A binder for this site on shikimate dehydrogenase (NADP(+)) faces a mixed chemical problem. Valine, proline and methionine side chains offer nonpolar surface to cover, but they lie among charged groups and exposed backbone, which need polar partners if they lose their water.

Target sequence: MITGKTRLIAHLGFPTESFRAPMIYNPYFARHGIDAVVVPMGCKAEDYPDFLRLVFRLSNIHGALVTMPHKVTTMALLDEASTTARVAGSCNAIRLAPDGRLIGDMFDGEGFVRGALRKGVVLDGARALVVGAGGVGSAIAASLAAAGLRELAVHDFHAPTAEALAARLRQHYPALAVTTGSNDPDGFDVVVNATPLGMSEGDLLPMDVSRIAASTFVGEVVMKHEITPFLAAARDRGCRFQVGTDMLFEQIPAYLEFFGFRSATAEELREVAELS

Starting minibinder, 93 residues: MEAADYFKDVVEDHLPEFDAEEFEDEFKDYSYDYMENEFDEESDNFSDAFDFVFDEFSDEYGIDKDSENLLEINYAFMTLFFDNFFDFFFFNR

Here is the predicted structure of the unmutated complex.
Amino acid sequence: MITGKTRLIAHLGFPTESFRAPMIYNPYFARHGIDAVVVPMGCKAEDYPDFLRLVFRLSNIHGALVTMPHKVTTMALLDEASTTARVAGSCNAIRLAPDGRLIGDMFDGEGFVRGALRKGVVLDGARALVVGAGGVGSAIAASLAAAGLRELAVHDFHAPTAEALAARLRQHYPALAVTTGSNDPDGFDVVVNATPLGMSEGDLLPMDVSRIAASTFVGEVVMKHEITPFLAAARDRGCRFQVGTDMLFEQIPAYLEFFGFRSATAEELREVAELS
Amino acid sequence: MEAADYFKDVVEDHLPEFDAEEFEDEFKDYSYDYMENEFDEESDNFSDAFDFVFDEFSDEYGIDKDSENLLEINYAFMTLFFDNFFDFFFFNR
């Protein structure tokens, strides 16, 4: 039951009709007696800067989740952004500091990192390759860099896109070896497909799978409940791997922690989503 | 460089008859409308969805499918569509 004491989390985007996060967060809050609610708030891009400034002046706004189309424009509206958000160039979560500053972060890539760690991957000192330097690839690269990699290779078939991400990575992680220009997975501990390639039968693959060692951890960011041709090829080579739904349920605990709630396990969140 | 910036650069370079900011917004709206109303998660795949959306959008706005720059145009649109697709189906949506 929502009362005047309920904490509101603004869920900012446009349009709102298909927002899915409320269907996970709100049943979770209800089950655990947390007096909070995620509220969809549809705001067009032209109104968004003014709306964001005003929404955090409300006495009962606890934080915000930000989605398309506002993730990038939010960056200029924050008082402070995490290193991950600055490297990714986008923000999907905002909280209010005690002194009134808006603090933003980017958690899309954190789900990948937490999922990999749960599966026993050692990221500290590892060599990782991310193919695809768009929005999701940049978020994953940023979170991987924060995990203490020795080397991070980023690739995009549009070379300037990968070069721009590499420049941001080097700026914020000067000790990290950052390379571009190759999608060869040989010698990497972690490889990530952050492209639309390899998702359907007959598609070109994002990399030469025959060069992926069985010891390599392989991840992909987008899938419809079915294992993609890319991940199937990695599985057939004996690789450990991670599907897109693993990322989804592993990132939500990070948002809960960011907002100052108790953390959850991915299992707790899957149970809530299945019963809803 | 974000997919939206790459998309706008390609529009400015190869489709200069359009305002790049407005065209990005139009393509995003078209993409979301398709994903919400036409895409069937059980039977459709990404490549078919993008091909349909690109073809329909190109026809509506008169993008020349015989352009010497079509491959670069197509790839820029695909990268933006992929970001929208990812947001629609997996995170904070």

The binder meets the target mainly through helix 4, with further contacts from its other helices and loops. Every swap is made in the binder, and each variant is compared with the current lead, initially the starting design. All structures and outcomes here are computed predictions, untested by experiment.

## Variant 1: F82G and F86W

What happens when F82G removes one ring from helix 4 and F86W enlarges another?

Prediction: Binding is predicted to be much weaker. In the current lead, F82 lies against target A194, T195, P196 and M199, and F86 against target V136 and V221. The variant cannot be placed reliably, so its contacts are unknown. Glycine may loosen the helix and tryptophan may crowd the site, but their effects cannot be separated.

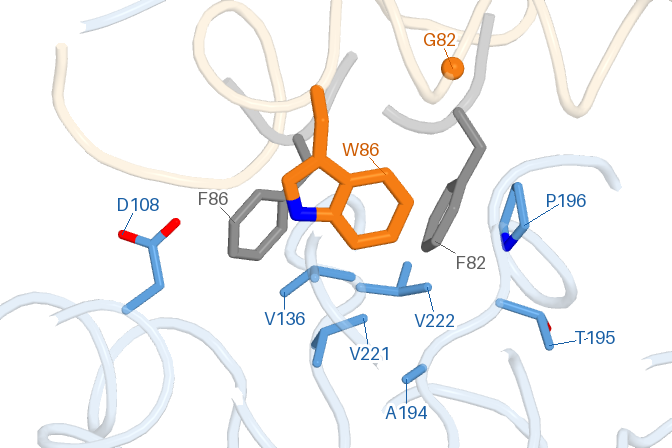
F82G and F86W, with old side chains in gray, new ones in orange, and target residues including V136, P196 and V221 in blue. These views use one predicted model apiece and draw its polar contacts as dashes; the text goes by what most predictions agree on, which may be fewer bonds.

## Variant 2: A3N and Y6W

How does the binder fare with A3N and Y6W in helix 1?

Prediction: The pair is predicted to strengthen binding, and this variant becomes the current lead. W6 keeps the tyrosine's contact with target H158 and adds a hydrogen bond to it. N3 only grazes target G134, G135 and T161, whereas A3 has no steady partner. The new hydrogen bond may help, although neither swap is tested alone.

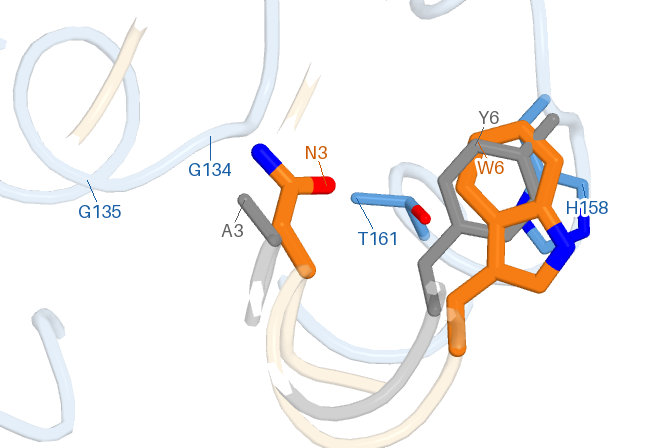
A3N and Y6W beside target G134, G135, H158 and T161.

## Variant 3: F82A

What does F82A do by trimming a helix 4 ring to a methyl group?

Prediction: Predicted binding is about the same, and the current lead keeps F82. The ring spans target V136, A194, T195, P196 and M199, while alanine reaches only P196. However, the binder shifts and its F86 picks up target T195 and P196, which may compensate.

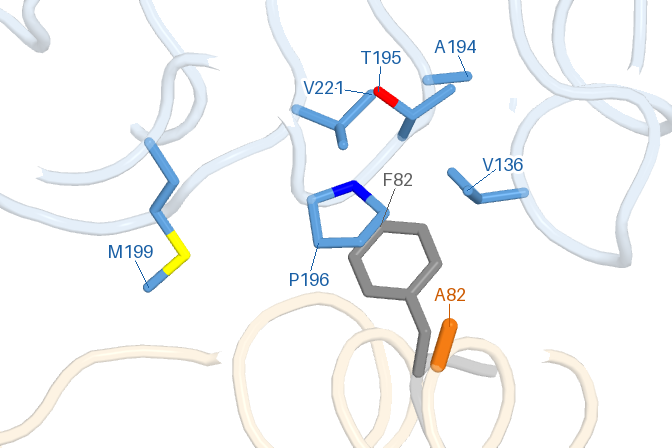
F82A with target V136, A194, T195, P196 and M199.

## Variant 4: F82I

How does a branched side chain, introduced by F82I, compare with the ring?

Prediction: This swap is predicted to weaken binding. Isoleucine keeps target T195 and P196 and adds V222, but gives up V136, A194 and M199. Size alone cannot explain the result, since alanine is tolerated. Isoleucine may fit this loop poorly without prompting the rearrangement seen with alanine.

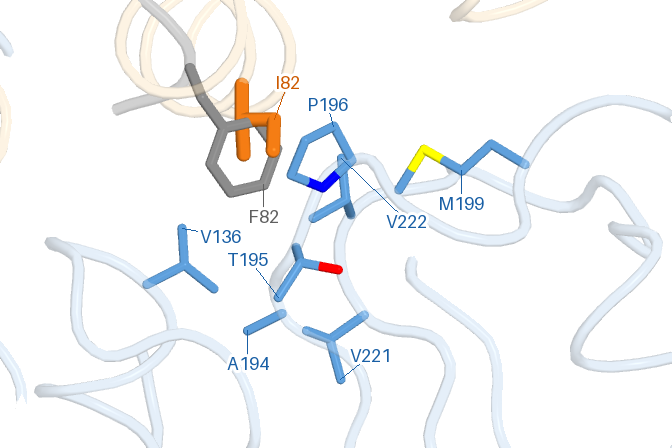
F82I among target V136, T195, P196, M199 and V222.

## Variant 5: F86K

What follows when F86K puts a positive charge on helix 4?

Prediction: Little changes in predicted binding, and the swap is not kept. Lysine retains target V136, plausibly through its hydrocarbon stem, but loses V221. As the binder shifts, its D9 and S47 gain hydrogen bonds to target H158 and S200, while its D83 loses one to target G135. Gains and losses may roughly cancel.

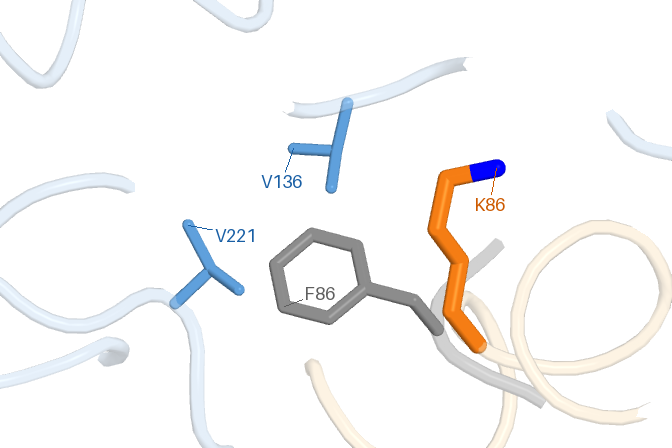
F86K next to target V136 and V221.

## Variant 6: E2Y

What is the effect of E2Y in the binder's N-terminal loop?

Prediction: Predicted binding is stronger, and Y2 joins the current lead. Glutamate's salt bridge with target R168 gives way to tyrosine contacts with target G89 and R168. Binder M78 and T79 also gain contact with target F157. An exposed salt bridge is often worth little in water, so a ring lying against arginine may offer more.

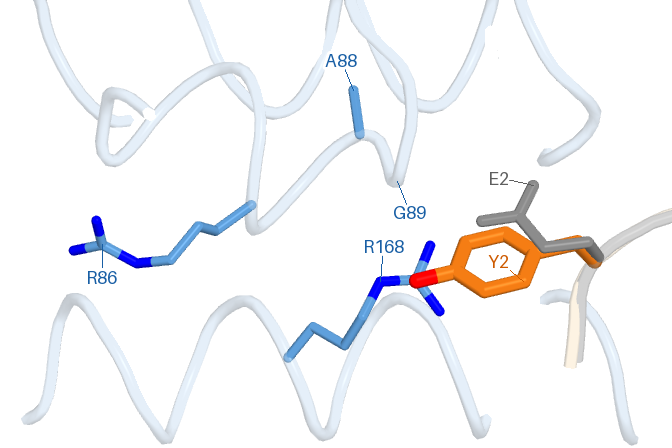
E2Y near target R86, A88, G89 and R168.

## Variant 7: W6E

How does the interface respond to W6E, which places an acid in helix 1?

Prediction: The swap is predicted to weaken binding greatly. W6 rests against target F157 and H158 and hydrogen-bonds to the histidine. Glutamate still touches H158, but loses the rest and sits near the negative charge of target D156. Lost aromatic contact and charge repulsion probably both contribute.

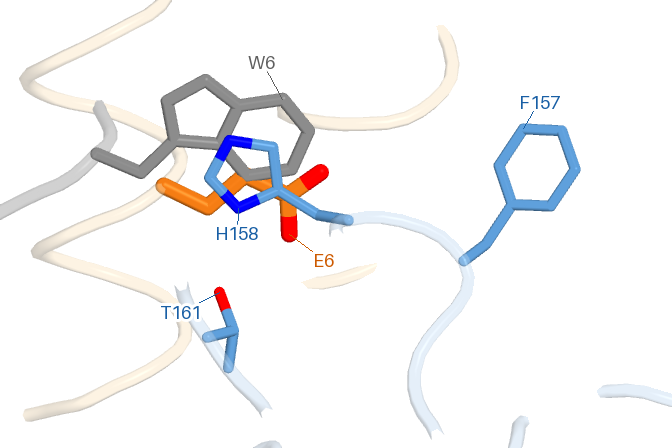
W6E with target F157, H158 and T161.

## Variant 8: R93Y

What does R93Y do at the binder's C terminus?

Prediction: Predicted binding is weaker. R93 hydrogen-bonds to target S18 and pairs its backbone with that of target R20 and A21. Tyrosine instead makes a backbone hydrogen bond with target H11 and contacts R20, A21, I24 and L248. The new contacts apparently fail to repay the lost polar network.

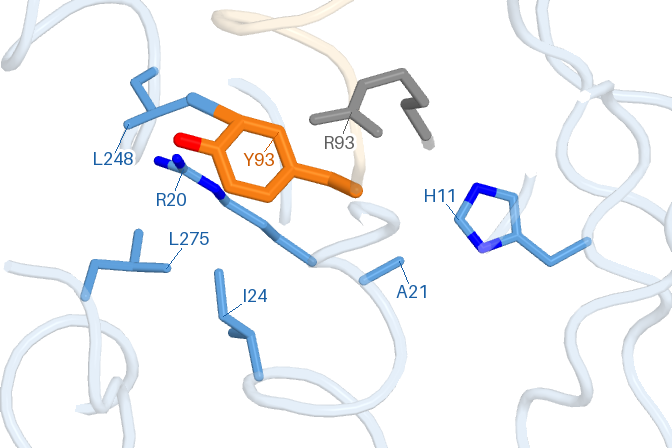
R93Y, with the old binder laid onto the new pose, near target H11, R20, A21, I24 and L248.

## Variant 9: Y32W

What comes of enlarging a ring in helix 2 with Y32W?

Prediction: The larger ring is predicted to weaken binding. Tryptophan keeps the tyrosine's contact with target M68 and adds P15, so local contacts do not explain the result. Elsewhere, binder M78 and T79 lose target F157, suggesting that the cost falls on another part of the interface.

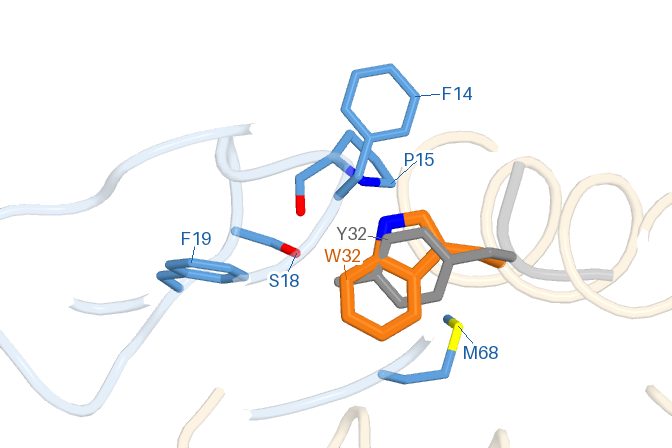
Y32W beside target F14, P15 and M68.

## Variant 10: W6F and F82L

How do two smaller hydrophobic residues fare, W6F in helix 1 and F82L in helix 4?

Prediction: Together they make predicted binding much weaker. F6 still touches target H158, but loses the hydrogen bond and the contact with F157. L82 keeps target T195 while losing V136, P196 and M199. Both swaps look conservative, yet each thins a separate patch, and their shares of the loss are unknown.

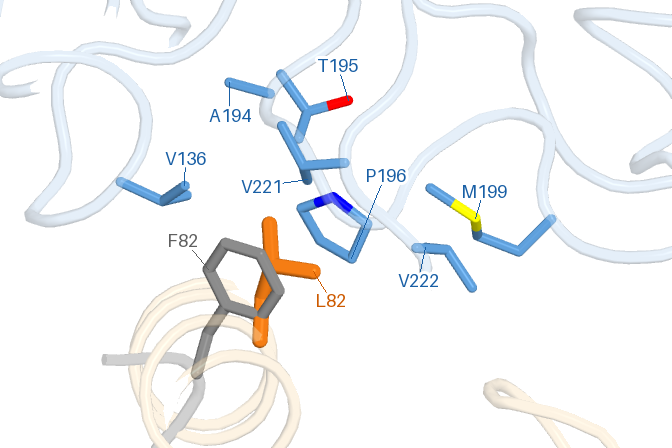
F82L with target V136, T195, P196 and M199.

## Variant 11: F86M

What happens when F86M exchanges a helix 4 ring for a sulfur-containing chain?

Prediction: Methionine is predicted to strengthen binding and is carried into the current lead. It touches target V136 and V221, just as phenylalanine does, so the contacts alone give no reason. A flexible nonpolar chain may settle against these valines more easily than a rigid ring, without the charge that lysine brings.

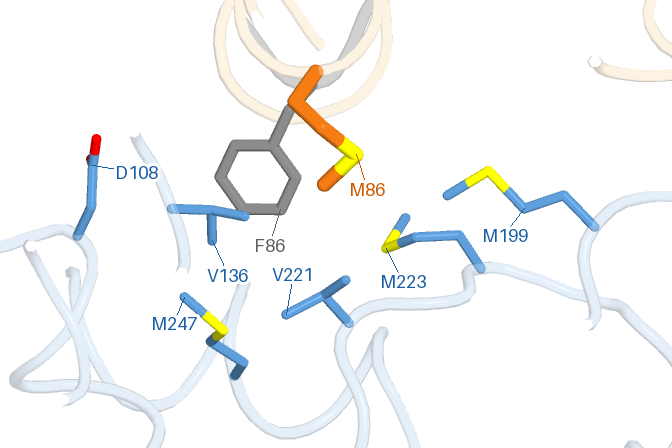
F86M among target V136, M199, V221, M223 and M247.

## Variant 12: F85M

What does the same exchange, F85M, do one position earlier in helix 4?

Prediction: Here predicted binding is weaker. F85 only brushes target M199, and methionine makes fuller contact with it, but binder F82 loses target V136. The ring at position 85 may help position its neighbours, a role that its slight target contact would conceal.

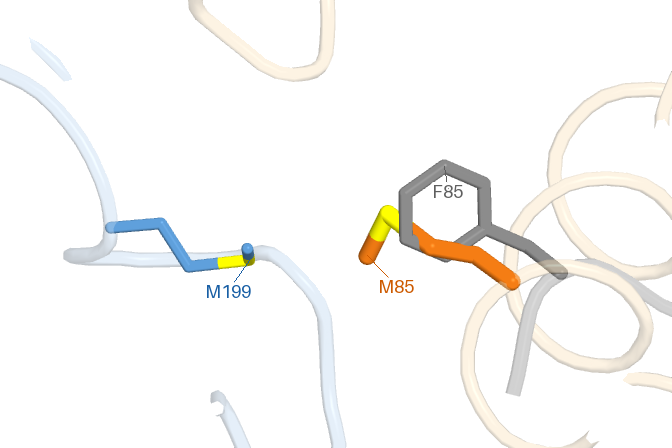
F85M next to target M199.

## Variant 13: F46V

How does shortening a helix 3 side chain with F46V affect the complex?

Prediction: Valine is predicted to weaken binding. F46 covers target P196 and M199, whereas V46 reaches only P196. The binder shifts and, despite some new contacts, loses the hydrogen bonds from its W6 to target H158 and from its S47 to target S200. The ring may brace the binder against this target loop.

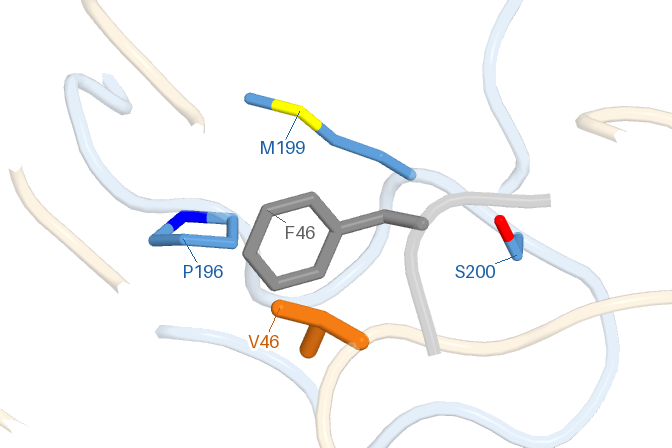
F46V beside target P196, M199 and S200.

## Variant 14: F90R

What results from F90R, a charged residue near the end of helix 4?

Prediction: Binding is predicted to weaken. F90 lies against the nonpolar side chains of target M223 and L248, and arginine leaves both for G244. Binder F88 also loses target M68. A strongly hydrated guanidinium group is probably a poor match for this greasy patch.

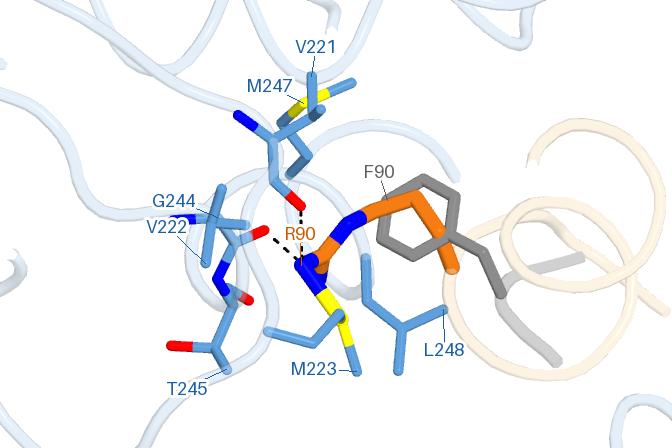
F90R with target M223, G244, M247 and L248.

## Variant 15: N92G and R93F

What happens when N92G and R93F remodel the binder's C-terminal end?

Prediction: Predicted binding is essentially unchanged, and neither swap is kept. In the current lead, N92 now makes only glancing contacts, and R93 sits near the like charge of target R20. G92 also just skims the surface, while F93 makes a backbone hydrogen bond with target H11 and contacts R20, A21, Y25, L248, Q251 and I252. The added contacts do not explain the even result, though glycine's flexibility might offset them.

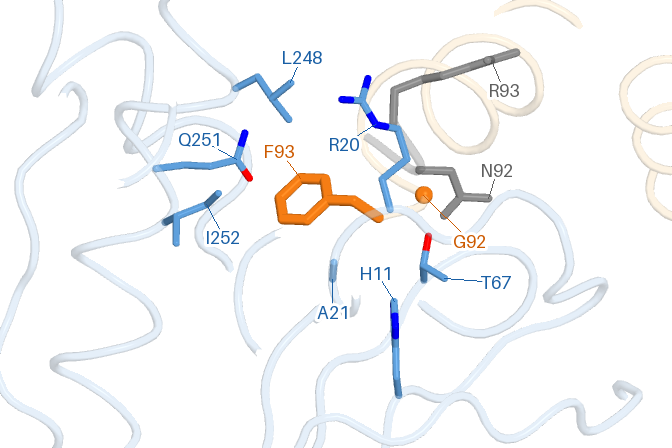
N92G and R93F, with the old binder laid onto the new pose, near target H11, R20, A21, L248 and Q251.

## Variant 16: F46I and M86K

How does F46I in helix 3 combine with M86K in helix 4?

Prediction: The combination is predicted to weaken binding sharply. In the current lead, F46 contacts target P196 and M199, and M86 contacts target V136 and V221. No dependable arrangement emerges for the variant. Lysine at position 86 is tolerated in an earlier background with F46 present, so disturbing both patches may be too much, but neither swap can be singled out.

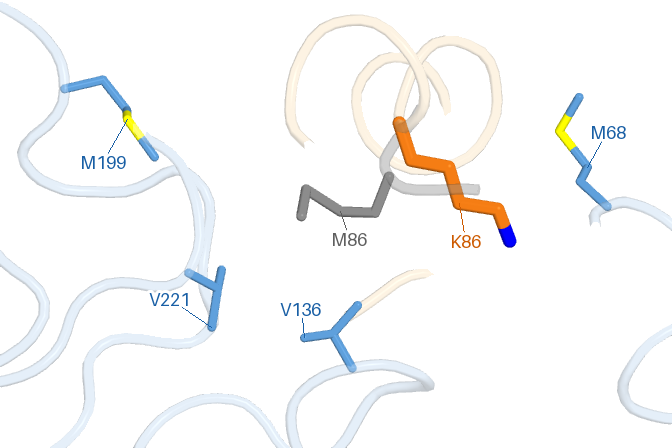
M86K near target M68, V136, M199 and V221.

## The best design and its lessons

The best design is variant 11, which carries E2Y, A3N, Y6W and F86M. Its predicted binding is much stronger than that of the starting design, and its interface is modelled with confidence.

Final sequence: MYNADWFKDVVEDHLPEFDAEEFEDEFKDYSYDYMENEFDEESDNFSDAFDFVFDEFSDEYGIDKDSENLLEINYAFMTLFFDNFMDFFFFNR

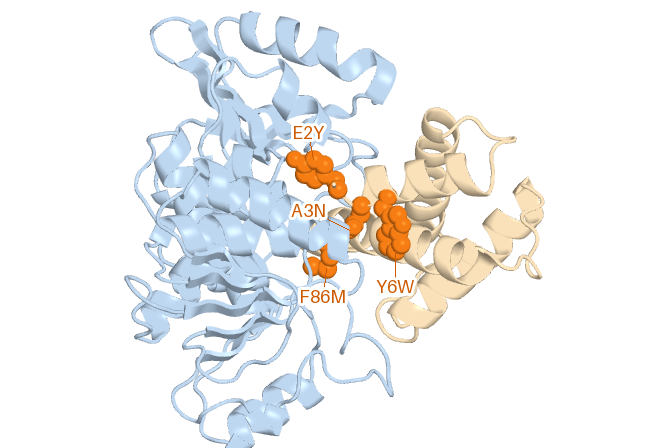
The whole final complex, with the target in pale blue, the binder in pale orange and the side chains that differ from the start as orange spheres.

The predictions favor a largely nonpolar face on binder helix 4: flexible methionine at position 86 against target V136 and V221, phenylalanine at 90 against target M223 and L248, and phenylalanine at 82 along the target loop around P196. Alanine is tolerated at 82 with a shift in pose. Binder F46 covers the same loop from helix 3. Polar contacts accompany this face, from binder D83 to the backbone of target G135, binder D87 to target K71 and binder S47 to target S200, though no swap tests them directly.

Near the binder's N terminus, the predictions favor aromatic side chains: tyrosine at 2 beside target R168, and tryptophan at 6, which offers both a broad ring to target F157 and a hydrogen bond to target H158.

They disfavor an acid at binder position 6, arginine at 90, valine at 46 and isoleucine at 82, as well as the paired swaps tried at 82 and 86, 6 and 82, and 46 and 86. They also argue against Y32W, F85M and R93Y, each of which gains local contacts while losing others, so a swap is best judged across the whole interface.